Residue by residue: a minibinder against a hydrogenase maturation protease

The target was a hydrogenase maturation protease from Roseateles, possibly one domain of the full protein. Enzymes of this family trim a hydrogenase subunit as the hydrogenase is assembled. The binder was an 80-residue helical minibinder.

Target sequence: MPFIPSQPCLSEPRHLLCLGNALHGDDGLGPALAQALLAAPQLLPADVRVYEVGTRGLDALALFEGCRQVLLIDASEPRGQPGRIWQGSAADLLSQWQVLFDSAPTDHGGGLGFLLRAAASLEGAPEVEVILLEAQQLRAFSPGLSAAVQAAMPALIARVQAALEPAYVV

Starting binder sequence: MDYEALRRFLGLDDEELRRFREIIERLRRLPGRAEELIDKGFEIAIEEVRAGGLTRAEAKENYWSFLKALRVIFERRRRR

Computed backbone of the complex, before any changes:
């Protein structure tokens, strides 16, 4: 007897991708988030898989497969309001790229825009949302989050939880 | 793929070109649409360098990592 394939959005996991490098100041906020959530798995629904994606950000492209949703977390360049959170779809971020990143370096490897454009080219690309937390400093080989970014981590966790709540399906 | 354009734009030495050629040719043998993505990735690298968002060295590293990710993706698809 033939079977009816399962609906893709409910049979596949969701991927939380935490980008950054713990060695470079507030660029460690993604790794810090990943470590906190892995240590407390009850904070997220069971279908969410957390990935720490350090300096291998572009290698993360393979993690856009086999999932129904990607939520990507990264630091953004200091612009005077450390701890400020920007949240939107990958399409929104790409359309606003010039305004958000014109005066700021990309992450290590130079690749968030590259990654998001490449991921959008994949057949069956998942829904992709991005949360950026503004750094106070990204000083190389200076591990540890600034006080402003550390103070913003609970708000970041709350945003992640809200973005990954189960969708109601009628 | 125009391998001479790839070598010239990314500044590849002979060994680097050999490695890029090997991974691209392996990808082209896999079922699926790898060829379109191989070309798209190089197009993105060119655009990022021309817009000043990446140096050529950064674009080389990004394109290499992109090709490795494609191999993982398409090898998973092949096994299905």
């Amino acid at each position: 007897m033939p079977f009816i394939p399962s609906q893709p959005c409910l049979s596949e996991p969701r991927h939380l991708l935490c980008l950054g490098n713990a060695l470079h100041g507030d660029d460690g906020l993604g790794p810090a988030l990943a470590q906190a959530l892995l240590a407390a798995p009850q904070l997220l629904p069971a279908d969410v898989r957390v990935y720490e994606v350090g300096t291998r950000g572009l290698d993360a492209l393979a993690l856009f497969e086999g999932c129904r949703q990607v939520l990507l977390i990264d630091a953004s360049e200091p612009r005077g309001q450390p701890g400020r959170i920007w949240q939107g779809s990958a399409a929104d971020l790409l359309s606003q790229w010039q305004v958000l990143f014109d005066s700021a370096p990309t992450d290590h490897g130079g690749g968030l825009g590259f990654l998001l454009r490449a991921a959008a080219s994949l057949e069956g690309a998942p829904e992709v949302e991005v949360i950026l937390l503004e750094a106070q400093q990204l000083r190389a080989f200076s591990p540890g989050l600034s006080a402003a970014v550390q103070a913003a981590m609970p708000a970041l966790i709350a945003r992640v939880q809200a973005a990954l709540e189960p969708a109601y399906v009628v | 793929m125009d391998y001479e354009a790839l070598r010239r734009f990314l500044g590849l030495d002979d060994e680097e070109l050999r490695r890029f050629r090997e991974i691209i040719e392996r990808l082209r043998r896999l079922p699926g649409r790898a060829e379109e993505l191989i070309d798209k990735g190089f197009e993105i690298a060119i655009e990022e360098v021309r817009a000043g968002g990446l140096t050529r060295a950064e674009a080389k590293e990004n394109y290499w990592s992109f090709l490795k990710a494609l191999r993982v993706i398409f090898e998973r698809r092949r096994r299905r």

The structures and the binding changes described here were all computed, none of them measured at the bench, so whether any of these designs really binds is unknown.

The target site had a greasy helical centre built from Leu58, Leu61, Ala62, Phe114 and Ala118. Charged residues surrounded it: Glu65, Asp107 and Arg117. A loop from Ser103 to Thr106 and the nearby Trp97 formed one edge. In the starting model, the binder's helix 3 ran past the target's Arg117 and Ser121, while its helix 4 covered the greasy centre with Phe66, Ala69 and Ile73. Binder residues Glu47 and Glu48 paired with the target's Arg117, and binder Arg77 paired with the target's Glu65.

Each round below tested one or two replacements on the working design, the best version so far.

1. The first round combined p.Arg33Lys, in a loop, with p.Val72Leu, on helix 4. Arg33 had no steady partner on the target, while Val72 lay against the target's Ala62. Here is what the pair was predicted to do to this binder: it lowered affinity. The starting design therefore remained the working design. Lys33 still touched nothing steadily, and Leu72 lost the contact with Ala62. The longer side chain possibly fitted less well beside that small residue.

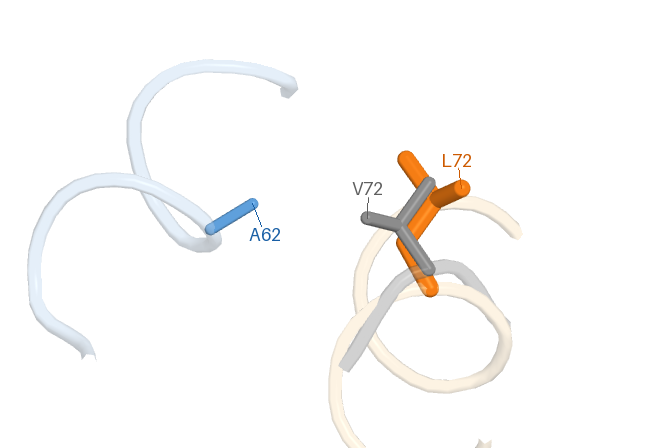
The p.Val72Leu replacement near the target's Ala62, with the old side chain in gray, the new one in orange and the target's residues in blue. Each close-up shows one of several predicted models, with close polar atoms joined by dashes; the text follows the consensus of the predictions, so the two can differ.

2. This round joined p.Gly53His, in the loop between helices 3 and 4, with p.Asn62Ala, on helix 4. Gly53 had only grazed the target's Thr106, while Asn62 rested against Leu58 and Phe114. Predicted affinity for the double variant went up, and it became the working design. His53 now made light contact with Trp97, Ala104, Pro105 and Thr106, and Ala62 met Gly110 and Phe114. Removing a polar side chain from beside Phe114 may have helped, but the two replacements were not separated.

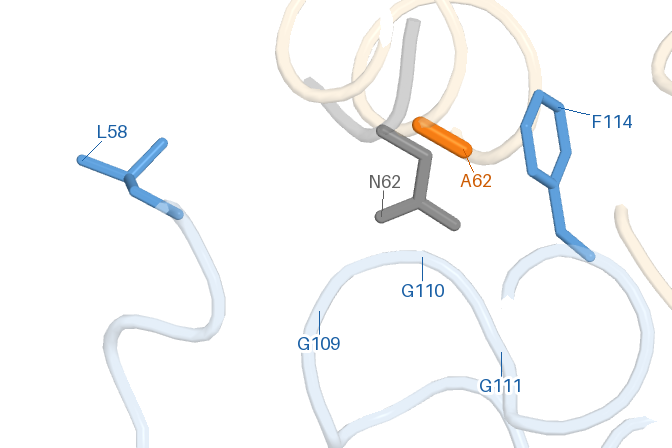
The p.Asn62Ala replacement beside the target's Leu58, Phe114 and the glycines at 109 to 111.

3. Next came p.Ala69Glu and p.Leu70Phe, neighbours on helix 4. Ala69 sat against the target's Leu61; Leu70 had no steady contact. Binding of this binder to the target, given both replacements, was predicted to drop sharply, and the working design was kept. The model no longer placed the binder reliably, so new contacts could not be read. A likely contributor was the negative charge of Glu69, set where Ala had faced a greasy residue.

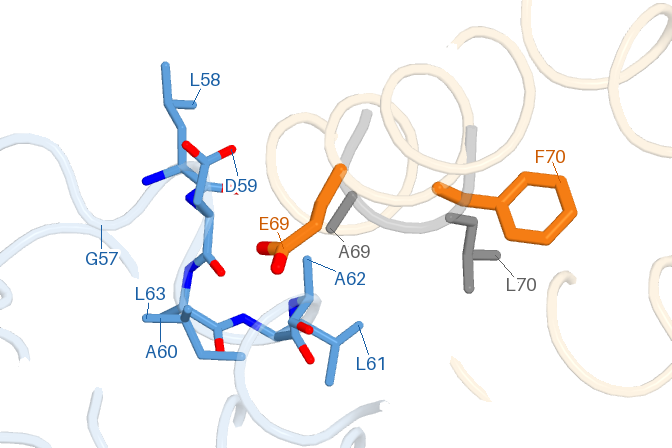
The p.Ala69Glu and p.Leu70Phe variant laid onto the earlier design's pose, near target residues 57 to 63.

4. Here p.Glu47Asp, on helix 3, was paired with p.Ile73Tyr, on helix 4. Glu47 formed a salt bridge with the target's Arg117, and Ile73 nestled among Leu61, Ala62 and Glu65. Here is what the pair was predicted to do: it lowered affinity by a wide margin. The working design stood. No dependable arrangement emerged. Tyr73 may have been too bulky for the space Ile had filled, though the shorter Asp47 could also have contributed.

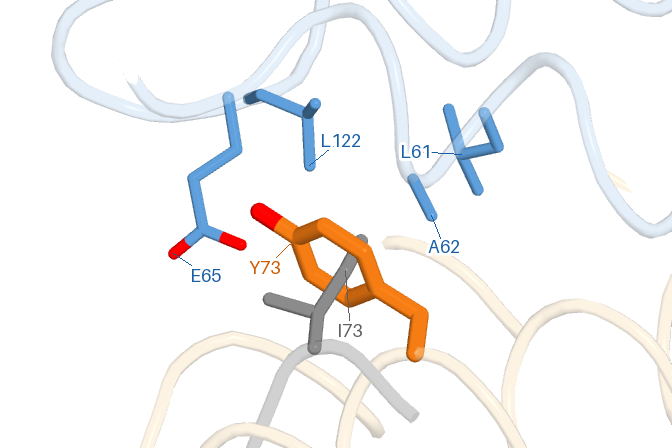
The p.Ile73Tyr replacement near the target's Leu61, Ala62, Glu65 and Leu122.

5. This round tested p.Glu47Asn on helix 3 together with p.Arg76Thr on helix 4. Glu47 held its salt bridge to the target's Arg117, while Arg76 only skimmed Ala62. Predicted affinity for this variant went down, and the working design was unchanged. Neither new residue kept a steady contact. Asn47 carries no charge, so the loss of attraction to Arg117 is a reasonable explanation.

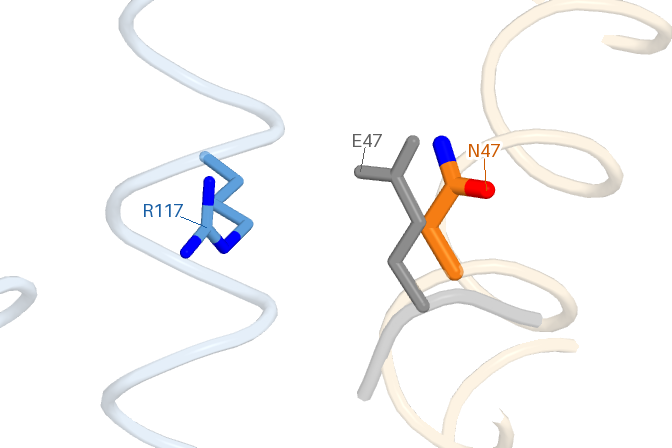
The p.Glu47Asn replacement facing the target's Arg117.

6. Two helix 4 positions changed together: p.Ala62Arg and p.Val72Pro. Ala62 lay against the target's Gly110 and Phe114, and Val72 had a marginal contact with Ala62 of the target. Binding, given this pair, was predicted to fall steeply, and the working design was retained. The binder's placement became too uncertain to interpret. Proline commonly disrupts the middle of a helix, which may explain much of this, although a large charged Arg62 could also have hurt.

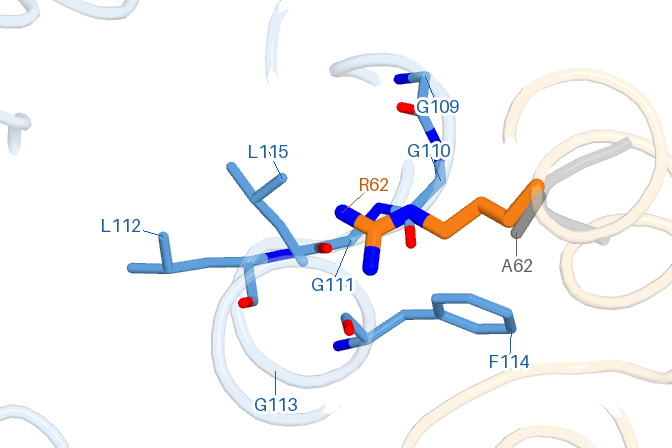
The p.Ala62Arg variant laid onto the earlier design's pose, near target residues 109 to 115.

7. The replacements were p.Leu54Gly, in the loop, and p.Ala69Asn, on helix 4. Leu54 lay against the target's Thr106, and Ala69 against Leu61. Here is what they were predicted to do to this binder: they lowered affinity. The working design carried on. The binder settled into a different pose, in which Gly54 had no steady contact and Asn69 only grazed Ala62. Losing greasy surface at both positions probably weakened the fit.

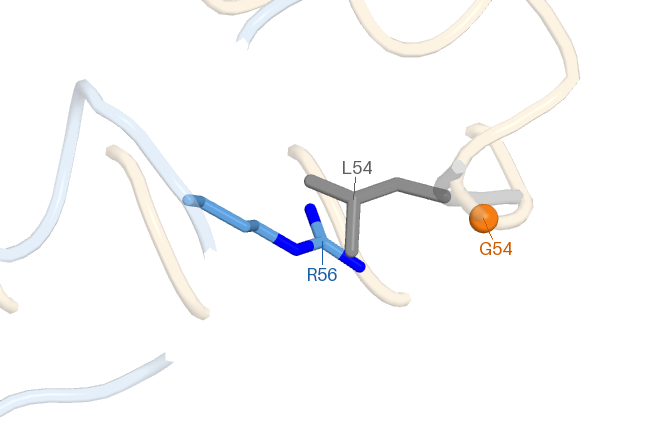
The p.Leu54Gly replacement near the target's Arg56, with the old binder laid onto the new pose.

8. A single replacement, p.Lys68Arg, was made on helix 4, where Lys68 had a faint contact with the target's Leu58. Predicted affinity for the variant stayed about the same, so the working design was not replaced. Arg68 made no steady contact, and the binder's Ile44 lost its contact with the target's Ala118. Both side chains are long and positively charged, which fits the small effect.

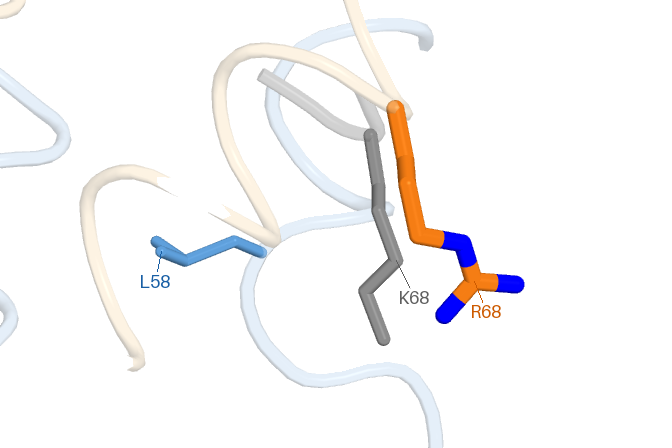
The p.Lys68Arg replacement near the target's Leu58.

9. Another single replacement, p.Glu58Gln, fell at the start of helix 4. Glu58 sat close to the target's Asp107, two negative charges facing each other. Binding, given this replacement, was predicted to rise, and the variant became the working design. Gln58 made light contacts with Pro105, Thr106 and Asp107, and the binder's Thr55 now met Pro105. With no partner edit involved, the gain belonged to this position, and relief of charge repulsion is the likely reason.

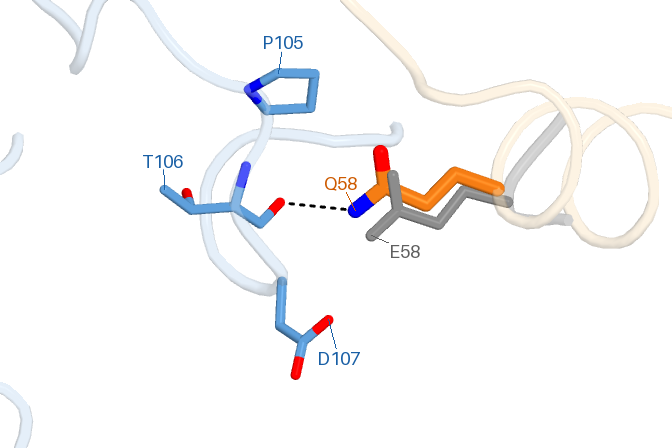
The p.Glu58Gln replacement near the target's Pro105, Thr106 and Asp107.

10. This round combined p.Ile73Val and p.Arg77Lys, both on helix 4. Ile73 touched the target's Leu61, Ala62 and Glu65, while Arg77 formed a salt bridge with Glu65. Here is what the pair was predicted to do: it lowered affinity severely. The working design was kept. Lys77 preserved the salt bridge, but Val73 kept only the contact with Glu65, the binder shifted, and Ala69 lost Leu61. The smaller Val73 perhaps filled the greasy patch less well.

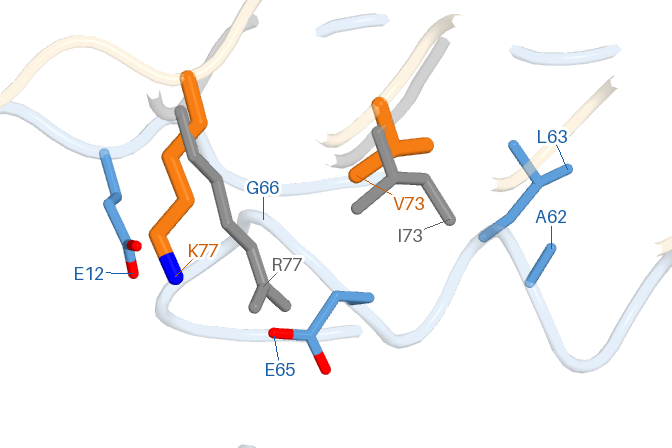
The p.Ile73Val and p.Arg77Lys replacements near the target's Glu12, Ala62, Leu63, Glu65 and Gly66, with the old binder laid onto the new pose.

11. The loop replacement p.Leu54Phe was joined by p.Arg77Pro on helix 4. Leu54 lay against the target's Gly110, and Arg77 paired with Glu65. Predicted affinity for this variant went down drastically, leaving the working design in place. The model gave no trustworthy pose. Pro77 could not supply the positive charge that had matched Glu65, a plausible part of the loss; the share due to Phe54 is unknown.

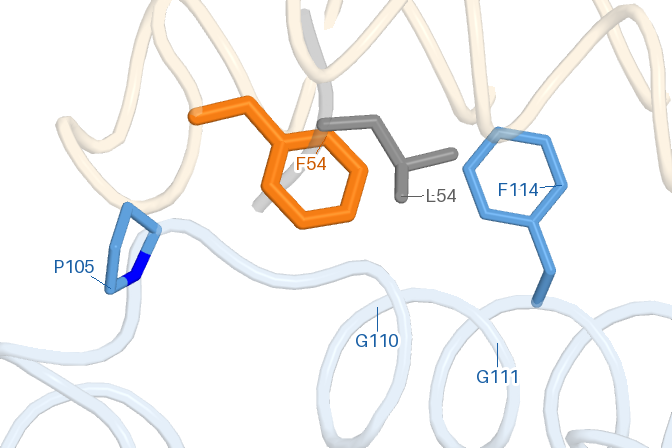
The p.Leu54Phe replacement near the target's Pro105, Gly110, Gly111 and Phe114.

12. Both replacements, p.Phe66Met and p.Ile73Thr, lay on helix 4. Phe66 covered the target's Leu61, Phe114 and Ala118; Ile73 covered Leu61, Ala62 and Glu65. Binding, given this pair, was predicted to drop heavily, and the working design did not change. Contacts could not be assigned with confidence. Met66 gave up an aromatic ring and Thr73 brought polarity to a greasy patch, so either or both may have been costly.

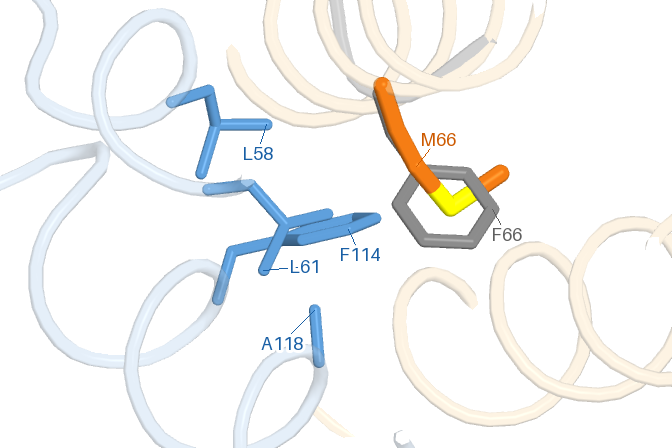
The p.Phe66Met variant laid onto the earlier design's pose, near the target's Leu58, Leu61, Phe114 and Ala118.

13. Now p.Glu48Ser, on helix 3, was combined with p.Phe66Tyr, on helix 4. Glu48 had a salt bridge with the target's Arg117 and also met Gly113 and Phe114; Phe66 lay over Leu61, Phe114 and Ala118. Here is what the pair was predicted to do to this binder: it raised affinity. This variant became the working design. Ser48 formed a hydrogen bond with Arg117, while Tyr66 kept its predecessor's contacts and added Leu58. Glu47 lost its salt bridge, yet the prediction improved. Tyr66 retained the aromatic ring, which may have helped, but the credit cannot be divided.

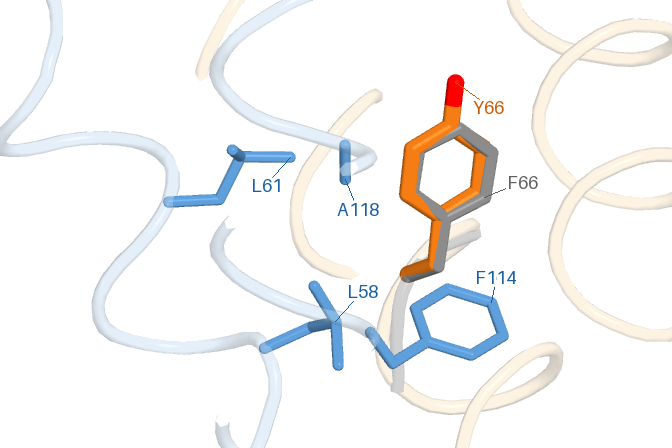
The p.Phe66Tyr replacement among the target's Leu58, Leu61, Phe114 and Ala118.

14. The next pair was p.Leu37Met, on helix 3, and p.Arg76Gln, on helix 4. Leu37 rested against the target's Ser121, and Arg76 just reached Ala62. Predicted affinity for this variant stayed about the same, and the working design was kept. Met37 held Ser121 and added Leu122, while Gln76 had no steady contact. Leu and Met are both greasy and similar in size, consistent with a flat result.

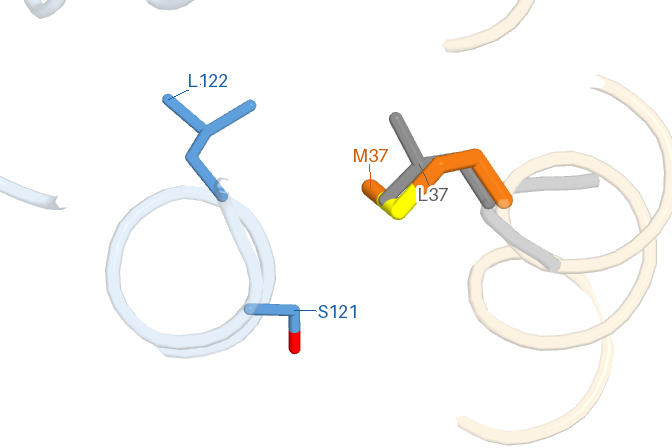
The p.Leu37Met replacement near the target's Ser121 and Leu122.

15. This round paired p.Glu47Leu on helix 3 with p.Ser65Arg on helix 4. Glu47 now had only a weak contact with the target's Arg117, and Ser65 had a similarly slight one with Leu58. Binding, given both replacements, was predicted to stay roughly level, so the working design remained. Leu47 touched nothing steadily, whereas Arg65 lay along Leu58. Little had been left at position 47 to lose, which may explain the neutral outcome.

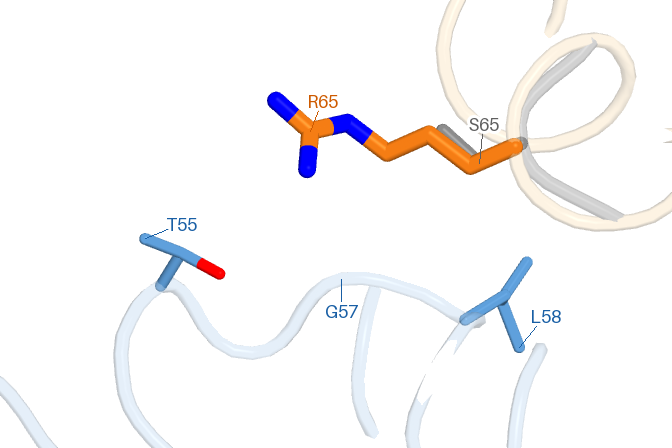
The p.Ser65Arg replacement near the target's Thr55, Gly57 and Leu58.

16. Only p.Arg76Ser was tested here, on helix 4, where Arg76 had a minor contact with the target's Ala62. Here is what it was predicted to do: it left affinity about unchanged. The working design stayed. Ser76 had no steady contact; nearby, Ser65 gained Leu58 while Ala69 lost it. Arg76 had contributed so little contact that its removal plausibly cost little.

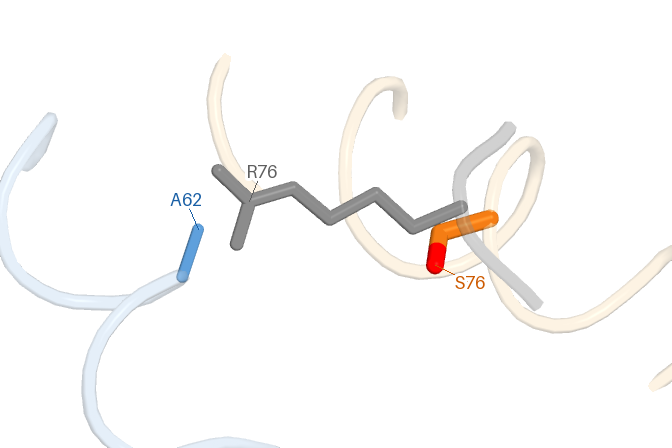
The p.Arg76Ser replacement near the target's Ala62.

17. The loop replacement p.Leu54Thr accompanied p.Ser65Tyr on helix 4. Leu54 sat against the target's Gly110, and Ser65 lightly met Leu58. Predicted affinity for this variant went down by a large amount, and the working design was retained. Thr54 still met Gly110 and Tyr65 reached Leu58, but Tyr66 and Ala69 both lost Leu58, and His53 lost its backbone hydrogen bond with Thr106. Bulky Tyr65 may have displaced its neighbours, though the contacts do not fully explain so large a fall.

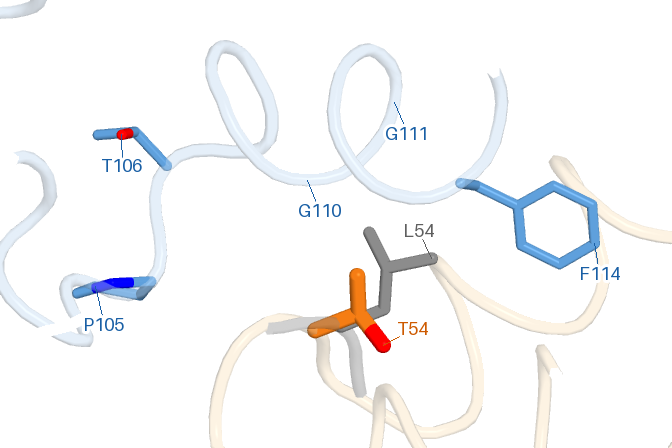
The p.Leu54Thr replacement near the target's Pro105, Thr106, Gly110, Gly111 and Phe114.

18. The replacements were p.His53Arg, in the loop, and p.Gln58Glu, on helix 4. His53 lay against the target's Trp97 and shared a backbone hydrogen bond with Thr106; Gln58 touched Asp107. Binding, given this pair, was predicted to drop, and the working design stood. Arg53 ended up close to Arg117, and Glu58 had no steady contact. Both replacements placed a charge near a like charge on the target, a probable reason for the loss.

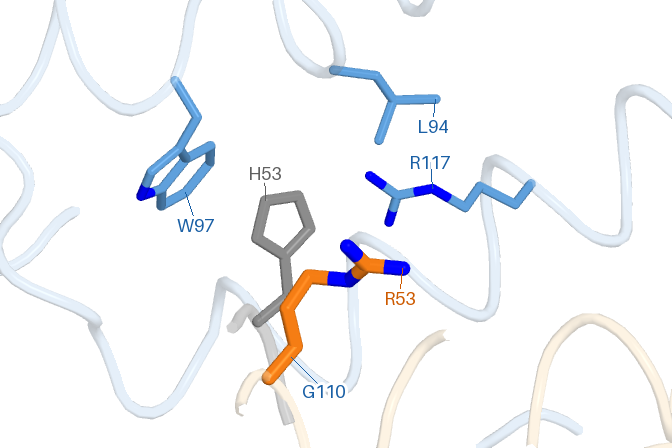
The p.His53Arg replacement near the target's Leu94, Trp97, Gly110 and Arg117.

The best design overall was the one adopted in round 13. It carried p.Glu48Ser, p.Gly53His, p.Glu58Gln, p.Asn62Ala and p.Phe66Tyr, and was predicted to bind far better than the start.

Final binder sequence: MDYEALRRFLGLDDEELRRFREIIERLRRLPGRAEELIDKGFEIAIESVRAGHLTRAQAKEAYWSYLKALRVIFERRRRR

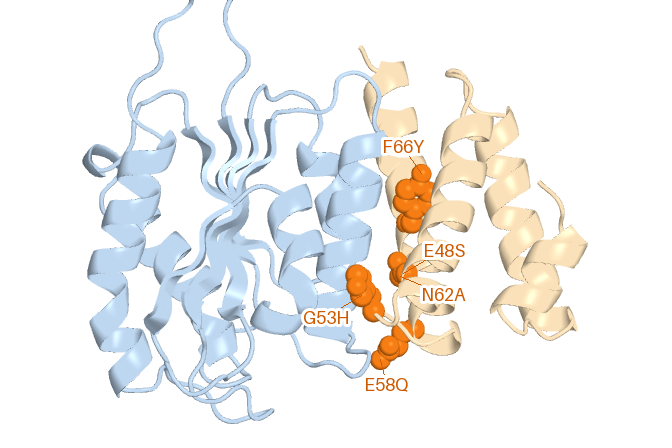
The whole final complex, with the target in pale blue, the binder in pale orange and the side chains that differ from the start as orange spheres.

What this target wants from a binder, as far as the predictions show, is a greasy helix 4 with carefully placed polar edges. They favor an aromatic residue at 66, with Tyr in the best design, over the target's Leu58, Leu61, Phe114 and Ala118. They favor Ile at 73, since every variant with Tyr, Val or Thr there fared far worse, though always alongside another change. Small Ala suited positions 62 and 69, and variants with polar or charged residues at 69 lost ground. Leu54 is best left alone: Gly, Phe and Thr each appeared in losing pairs.

At the edges, charge matters most. Neutral Gln58 beside the target's Asp107 has the clearest support, because it was tested alone. Arg77 opposite Glu65 is worth keeping, although Lys preserved the same salt bridge and its own effect was never isolated. Near Arg117, Ser48 belonged to the best design, and an added positive charge looks unwise. His53 suits the loop edge by Trp97 and Thr106, with its own share of the gain unproven. Positions 68 and 76 appear tolerant, as single replacements there changed little. Proline within helix 4 is best avoided.